The target is Protein SprT-like.

Target sequence: MDLVLSSQTDLTNYVKKVSIEDFGCQFLHTAHWNNRLRTTGGRFFPNDRHLDFNPKIYREFGIDIFRKIVRHELCHYHLYIQGKGYQHRDKAFKELLEKVDGLRYTPRVTAVKVNYHHYSCQSCGQVYRRRRRVNLRKFACGYCHGRLIESF

Starting minibinder: SEEEVRRAARPLLRAARRAGVSRDLLIRILILWFFAARGEADEEDREFLEKYKDLVPRSLYDPEMLRRLARYIAQ

Folding the sequences together gives this model.
């Protein structure tokens, strides 16, 4: 019978268990299911040191693969806490990932903060987030064609 | 079938070793092909998979087969 990780508390407790068992270190922050992740397994957030995980990965591929993804994100976490190179390209990350048998993948969501420009539609309230500024003279809301404004 | 998965996994693991692809990288590749086979891969995923396009035979591009292969190899 497979372990069921449905609540945020269950997930966070599982990540704490993996951190102790596989790293010998405590995980002191929180983990969250993020349904908006498409194909990435998880994400580390340096600002508040929480972890997100993709529930589709857990559901489709099971606990053995999911544990490897948890190990991957914990590599970012522990190296960041230690003030070491914590990004995929860093030697310390590659070495730790191999040591703990974490799942390798290319970075699509980096462990570093990415600044976004935020927009909202004045008519329907639809929110948009873009990495580059949008020319608002050329582009309108994709839902209702209303005017977009830059928002916080 | 479980035997079909085992039969497909053996030559796949052999091909991965020949290509210098670790077991964990192979699992990641299979997960991404699973999403790609369901029409859920984006451009970045497809660029990643292009590096390994000859590794996984097209006969294995069924989502259920890809899922089972990934789980079997991860055991």
């Amino acid at each position: 019978m497979d372990l069921v990780l449905s609540s945020q508390t269950d997930l966070t407790n599982y990540v704490k268990k993996v951190s102790i068992e596989d790293f010998g270190c405590q995980f002191l922050h929180t983990a969250h299911w993020n349904n908006r992740l498409r194909t990435t397994g998880g994400r580390f957030f340096p600002n508040d040191r929480h972890l997100d995980f993709n529930p589709k990965i857990y559901r489709e591929f099971g606990i053995d693969i999911f544990r490897k993804i948890v190990r991957h994100e914990l590599c970012h976490y522990h190296l960041y806490i230690q003030g070491k190179g914590y990004q995929h390209r860093d030697k310390a990350f590659k070495e730790l990932l191999e040591k703990v048998d974490g799942l390798r993948y290319t970075p699509r969501v980096t462990a570093v903060k990415v600044n976004y420009h935020h927009y909202s539609c004045q008519s329907c309230g639809q929110v948009y987030r873009r990495r580059r500024r949008v020319n608002l003279r050329k582009f309108a809301c994709g839902y209702c064609h209303g005017r977009l404004i830059e928002s916080f | 079938s479980e035997e079909e998965v085992r039969r497909a996994a053996r030559p796949l693991l052999r091909a991965a070793r020949r290509a210098g692809v670790s077991r964990d990288l192979l699992i990641r590749i299979l997960i991404l092909w699973f999403f790609a086979a369901r029409g859920e891969a984006d451009e970045e995923d497809r660029e990643f998979l292009e590096k390994y396009k000859d590794l996984v035979p097209r006969s294995l591009y069924d989502p259920e087969m890809l899922r089972r292969l990934a789980r079997y190899i991860a055991q």

All structures and binding effects described here were inferred by computation, not observed in experiments.

## Trial 1: A41L+A70V+R71E

A41L+A70V+R71E was predicted to be strongly deleterious compared with the starting design, the first parent. In binder helix 4, V70 kept the alanine's contact with target F61 and added I65, but E71 lost the arginine's packing against F61. The binder's loop residue 41 still only grazed the target. The binder shifted, and its D24 and I27 lost contacts, so the damage may have spread beyond the swapped sites.

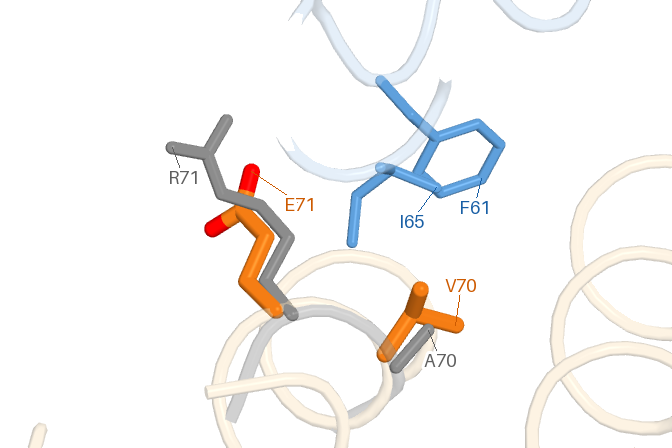
A70V+R71E near target F61 and I65, with the parent overlaid on the new pose, old side chains in gray, new ones in orange and target residues in blue. These views use one predicted model apiece and draw its polar contacts as dashes; the text counts only contacts that most of the models share.

## Trial 2: S22E+D42Y+A74Y

S22E+D42Y+A74Y was computed to be neutral and was not kept. Binder E22 gained salt bridges to target R104 and R108, while D42Y gave up one to R108. In helix 4, Y74 covered target D64, I65 and K68, where alanine had reached only I65. The binder also moved and lost contacts with target R38 and T39, perhaps cancelling the gains.

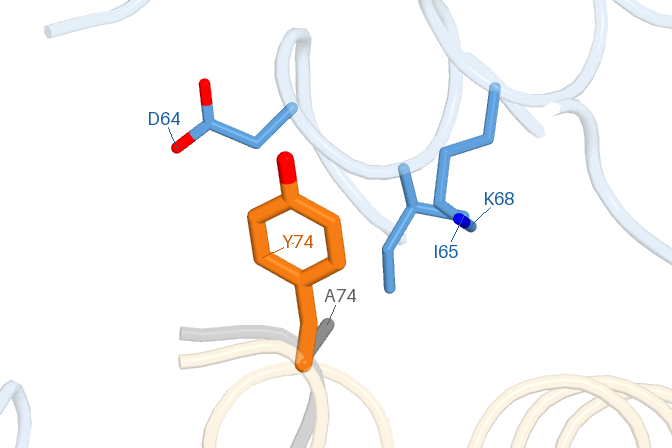
A74Y beside target D64, I65 and K68, with the parent overlaid.

## Trial 3: R28Y+F34Y+A74V

The prediction for R28Y+F34Y+A74V was neutral, so the parent stayed. In binder helix 2, R28Y traded a hydrogen bond to the target's T39 backbone for packing against Y105 and P107, and F34Y added a hydrogen bond to target E60. Binder V74 spanned target D64, I65 and K68, but these extra contacts brought no net gain.

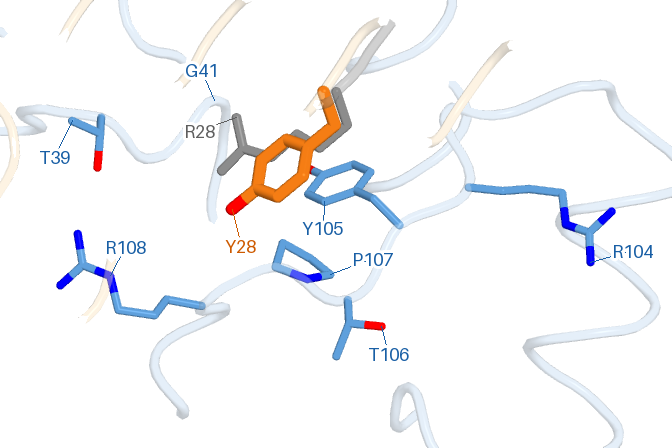
R28Y among target T39, Y105, P107 and R108.

## Trial 4: R28Q+A74Q

R28Q+A74Q was predicted to be neutral and was set aside. Binder Q28 left target T39 to lie along L103, R104 and Y105, hydrogen bonding to the Y105 backbone. Binder Q74 reached target D64, I65 and K68. In a possible offset, the binder's D24 and I27 both lost their packing against target L103.

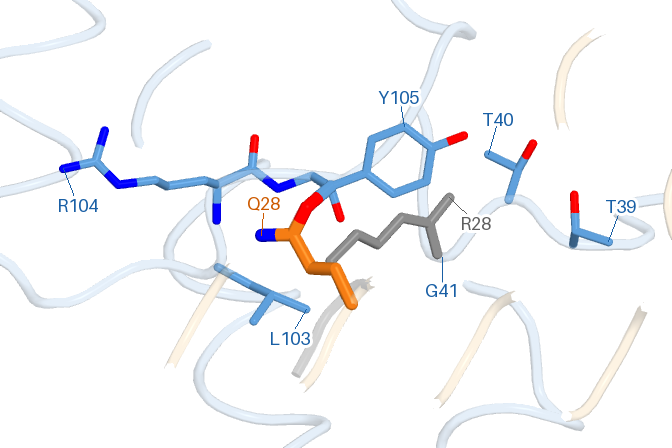
R28Q with target T39, L103, R104 and Y105.

## Trial 5: I31Y+E44Q+A70R

I31Y+E44Q+A70R was computed to be strongly unfavorable. The parent's I31 and A70 both rested against target F61, and its E44 paired with target R108. The variant could not be placed reliably, so crowding of F61 by two larger side chains is only a guess at the cause.

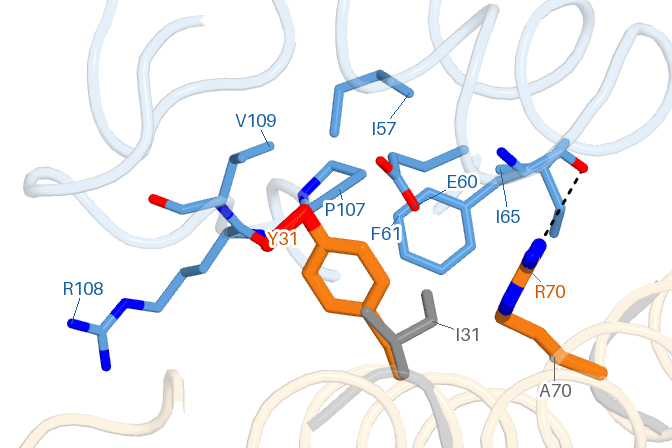
I31Y+A70R with target I57, F61 and P107, with the parent overlaid.

## Trial 6: F34H+A41F+D45Y

A large deleterious effect was predicted for F34H+A41F+D45Y. In binder helix 3, D45 had made a hydrogen bond to target T39 and a salt bridge to R108; the bulky, uncharged tyrosine met T40 and P107 instead. Binder H34 hydrogen bonded to target E60, and binder F41 reached target V127. Losing the aspartate's interactions may have hurt, though the trial could not separate the swaps.

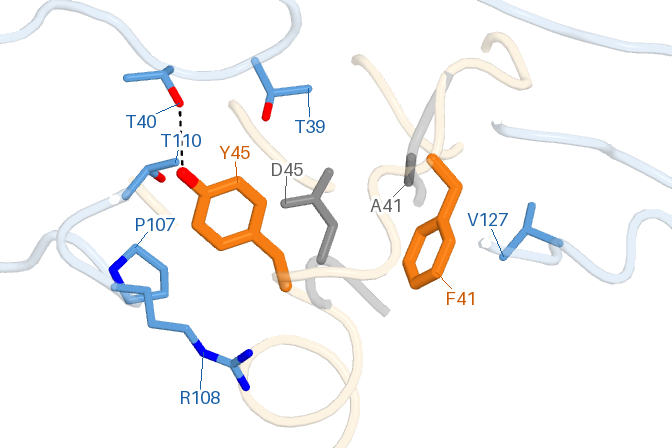
D45Y+A41F with target T39, T40, P107, R108 and V127, with the parent overlaid.

## Trial 7: D24L+D45T

D24L+D45T was computed to be highly unfavorable. Binder L24 packed against target K68, D101 and L103, but lacked the aspartate's salt bridge to K68. Binder T45 preserved the hydrogen bond to target T39 but not the bridge to R108, and the pose shifted. Packing was apparently a poor replacement for these charge pairs.

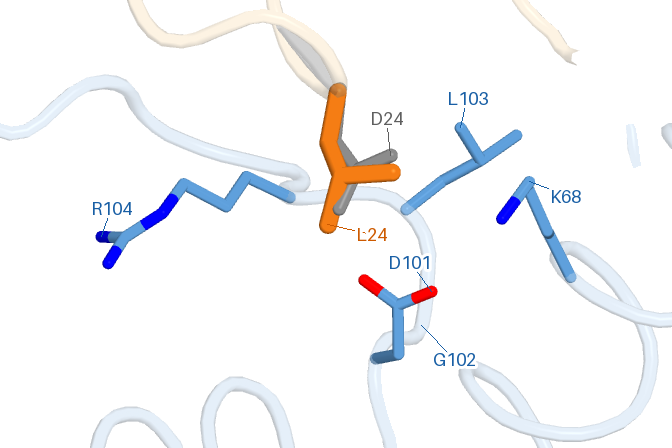
D24L near target K68, D101 and L103, with the parent overlaid.

## Trial 8: F34L+F35H+D42Q

F34L+F35H+D42Q was predicted to be strongly deleterious. The parent's two phenylalanines had covered target T39, K56, I57, E60 and F61, while its D42 paired with target R108. No dependable pose emerged for the variant. Losing those broad hydrophobic rings is a plausible cause, but so is losing the charge.

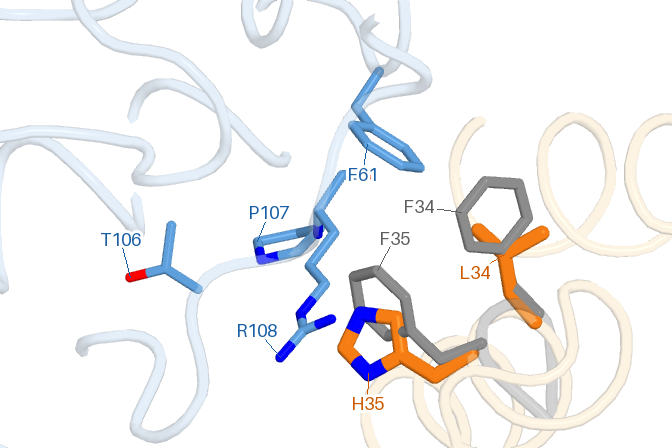
F35H+F34L with target F61, T106, P107 and R108, with the parent overlaid.

## Trial 9: D24N

The single swap D24N was predicted to be beneficial, and this design became the parent. The aspartate in binder helix 2 had paired with target K68 but sat near the negatively charged D101. Asparagine hydrogen bonded to both, and to the target's G102 backbone, while still touching L103. A neutral amide of similar size probably relieved the repulsion while satisfying polar partners, which the leucine of trial 7 could not do.

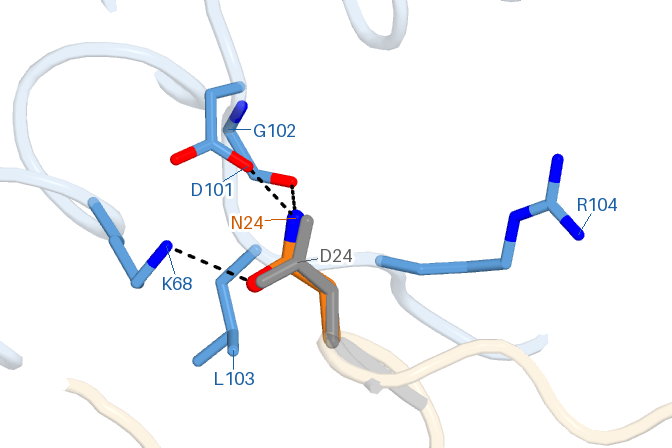
D24N among target K68, D101, G102 and L103.

## Trial 10: L25D+R28Q

L25D+R28Q was computed to be favorable, and both helix 2 swaps were carried forward. Binder L25 had only brushed target R104, whereas aspartate formed a salt bridge with it. R28Q exchanged the hydrogen bond to the target's T39 backbone for packing against T106. Both swaps made the binder less positive beside an arginine-bearing target loop, which may explain the gain, but neither was tested alone.

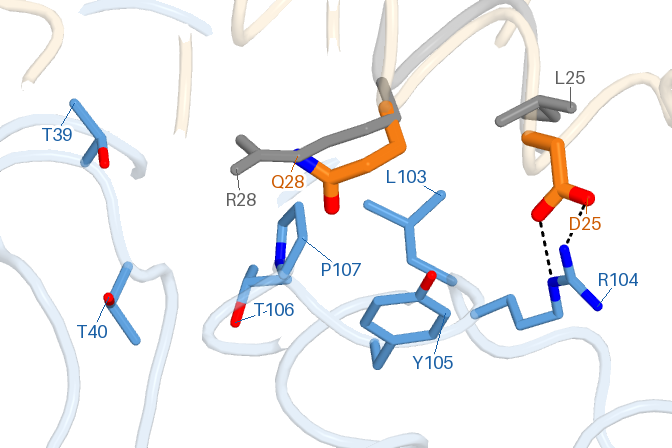
L25D+R28Q with target T39, R104, Y105 and T106.

## Trial 11: F34Y

On its own, F34Y was predicted to be neutral and was not kept. The ring still lay against target E60 and F61, and the tyrosine hydrogen bonded to E60. However, the binder's R38 lost its salt bridge to that glutamate, suggesting that one polar partner simply replaced another.

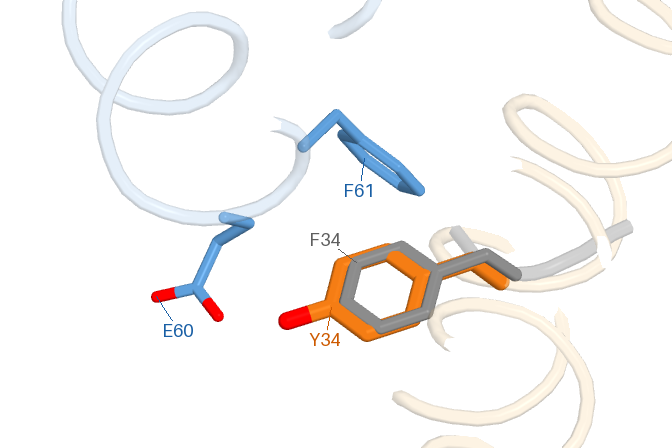
F34Y beside target E60 and F61.

## Trial 12: F34Y+K51Q

F34Y+K51Q was also computed to be neutral, leaving the parent unchanged. Binder Y34 again bonded to target E60, while binder R38 let go of it. Position 51 in binder helix 3 made no lasting target contact as either lysine or glutamine, consistent with its having little effect.

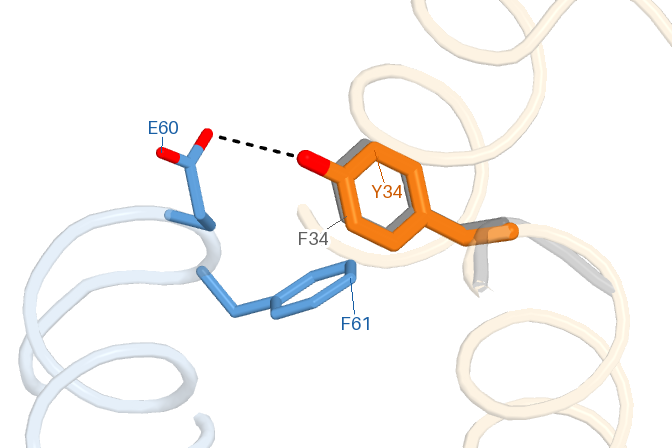
F34Y with target E60 and F61.

## Trial 13: F34Y+K51Q+A74V

F34Y+K51Q+A74V was predicted to be slightly beneficial, and all three swaps entered the parent. Binder Y34 made the same trade at target E60, and binder Q51 only skimmed the target. Binder V74 extended the alanine's contact with target I65 to D64 and K68.

Only A74V distinguished this design from trial 12, so fuller packing probably supplied the small gain. Still, the pose shifted, and larger residues here, including valine, had appeared in neutral combinations in trials 2 to 4. The benefit may depend on context.

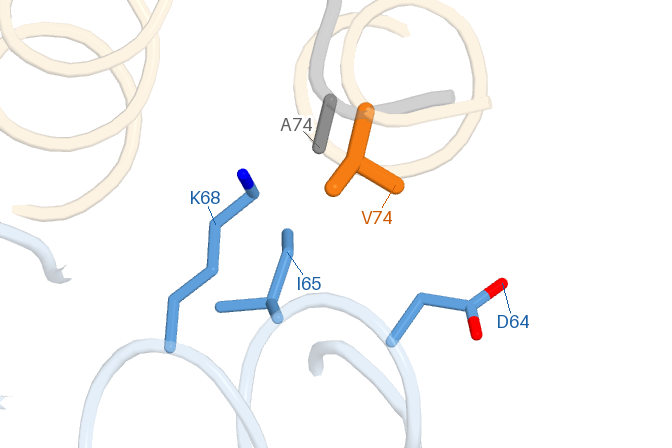
A74V beside target D64, I65 and K68.

## Trial 14: Q28G+E47A

Q28G+E47A was computed to be unfavorable and was dropped. The parent's Q28 lay against target R104 and Y105, whereas glycine hardly reached that loop. Binder residue 47 had no stable target contact before or after. The binder shifted, and its Y34 lost hold of target E60. Glycine may have both removed packing and loosened helix 2, though a role for E47A cannot be excluded.

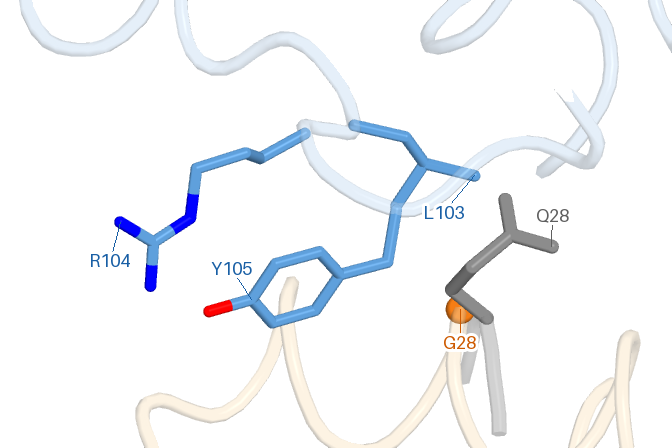
Q28G near target L103, R104 and Y105.

## Trial 15: E40D+R67H

The prediction for E40D+R67H was strongly deleterious, so the parent stayed. In the binder's loop, D40 kept a backbone hydrogen bond to target R38 and added a salt bridge. In helix 4, H67 retained the arginine's contacts with target E60 and F61. The pose shifted and binder N24 and Y34 lost some packing, but the contacts do not explain so large a penalty.

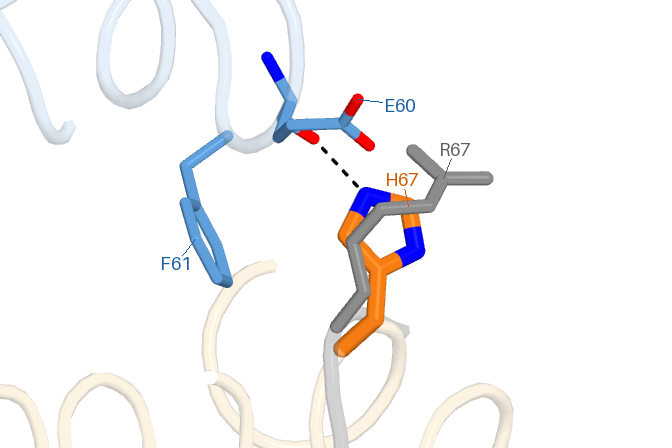
R67H beside target E60 and F61.

## What this target wants

The best design came from trial 13 and carried D24N+L25D+R28Q+F34Y+K51Q+A74V. It was computed to be far more favorable than the start, with a confidently predicted interface.

Final sequence: SEEEVRRAARPLLRAARRAGVSRNDLIQILILWYFAARGEADEEDREFLEQYKDLVPRSLYDPEMLRRLARYIVQ

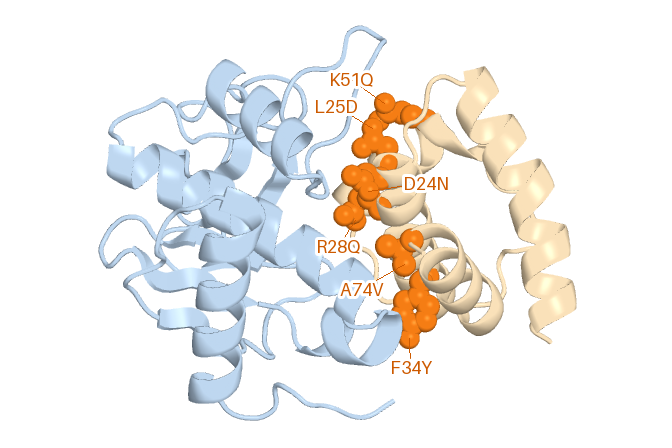
The final complex, with the target in pale blue, the binder in pale orange and side chains that differ from the start as orange spheres.

The predictions favor a largely hydrophobic face against target I57, F61 and I65. The binder supplies it through I27, I31, aromatic rings at 34 and 35, and a small A70, flanked by R67 and R71. Phenylalanine and tyrosine serve about equally at 34, and valine at 74 may add a little.

Around that face, they favor carefully matched polar groups. The clearest case is a neutral amide at binder position 24, between target K68 and D101. An acid at 25 facing target R104 and a glutamine at 28 were favored as a pair, while binder D45 holds target T39.

They disfavor combinations that put larger residues at binder positions 31 or 70, replace R67 or R71, strip both phenylalanines, remove D45 or place glycine at 28. Each of these warnings comes from swaps made together, so none establishes the cost of a single change.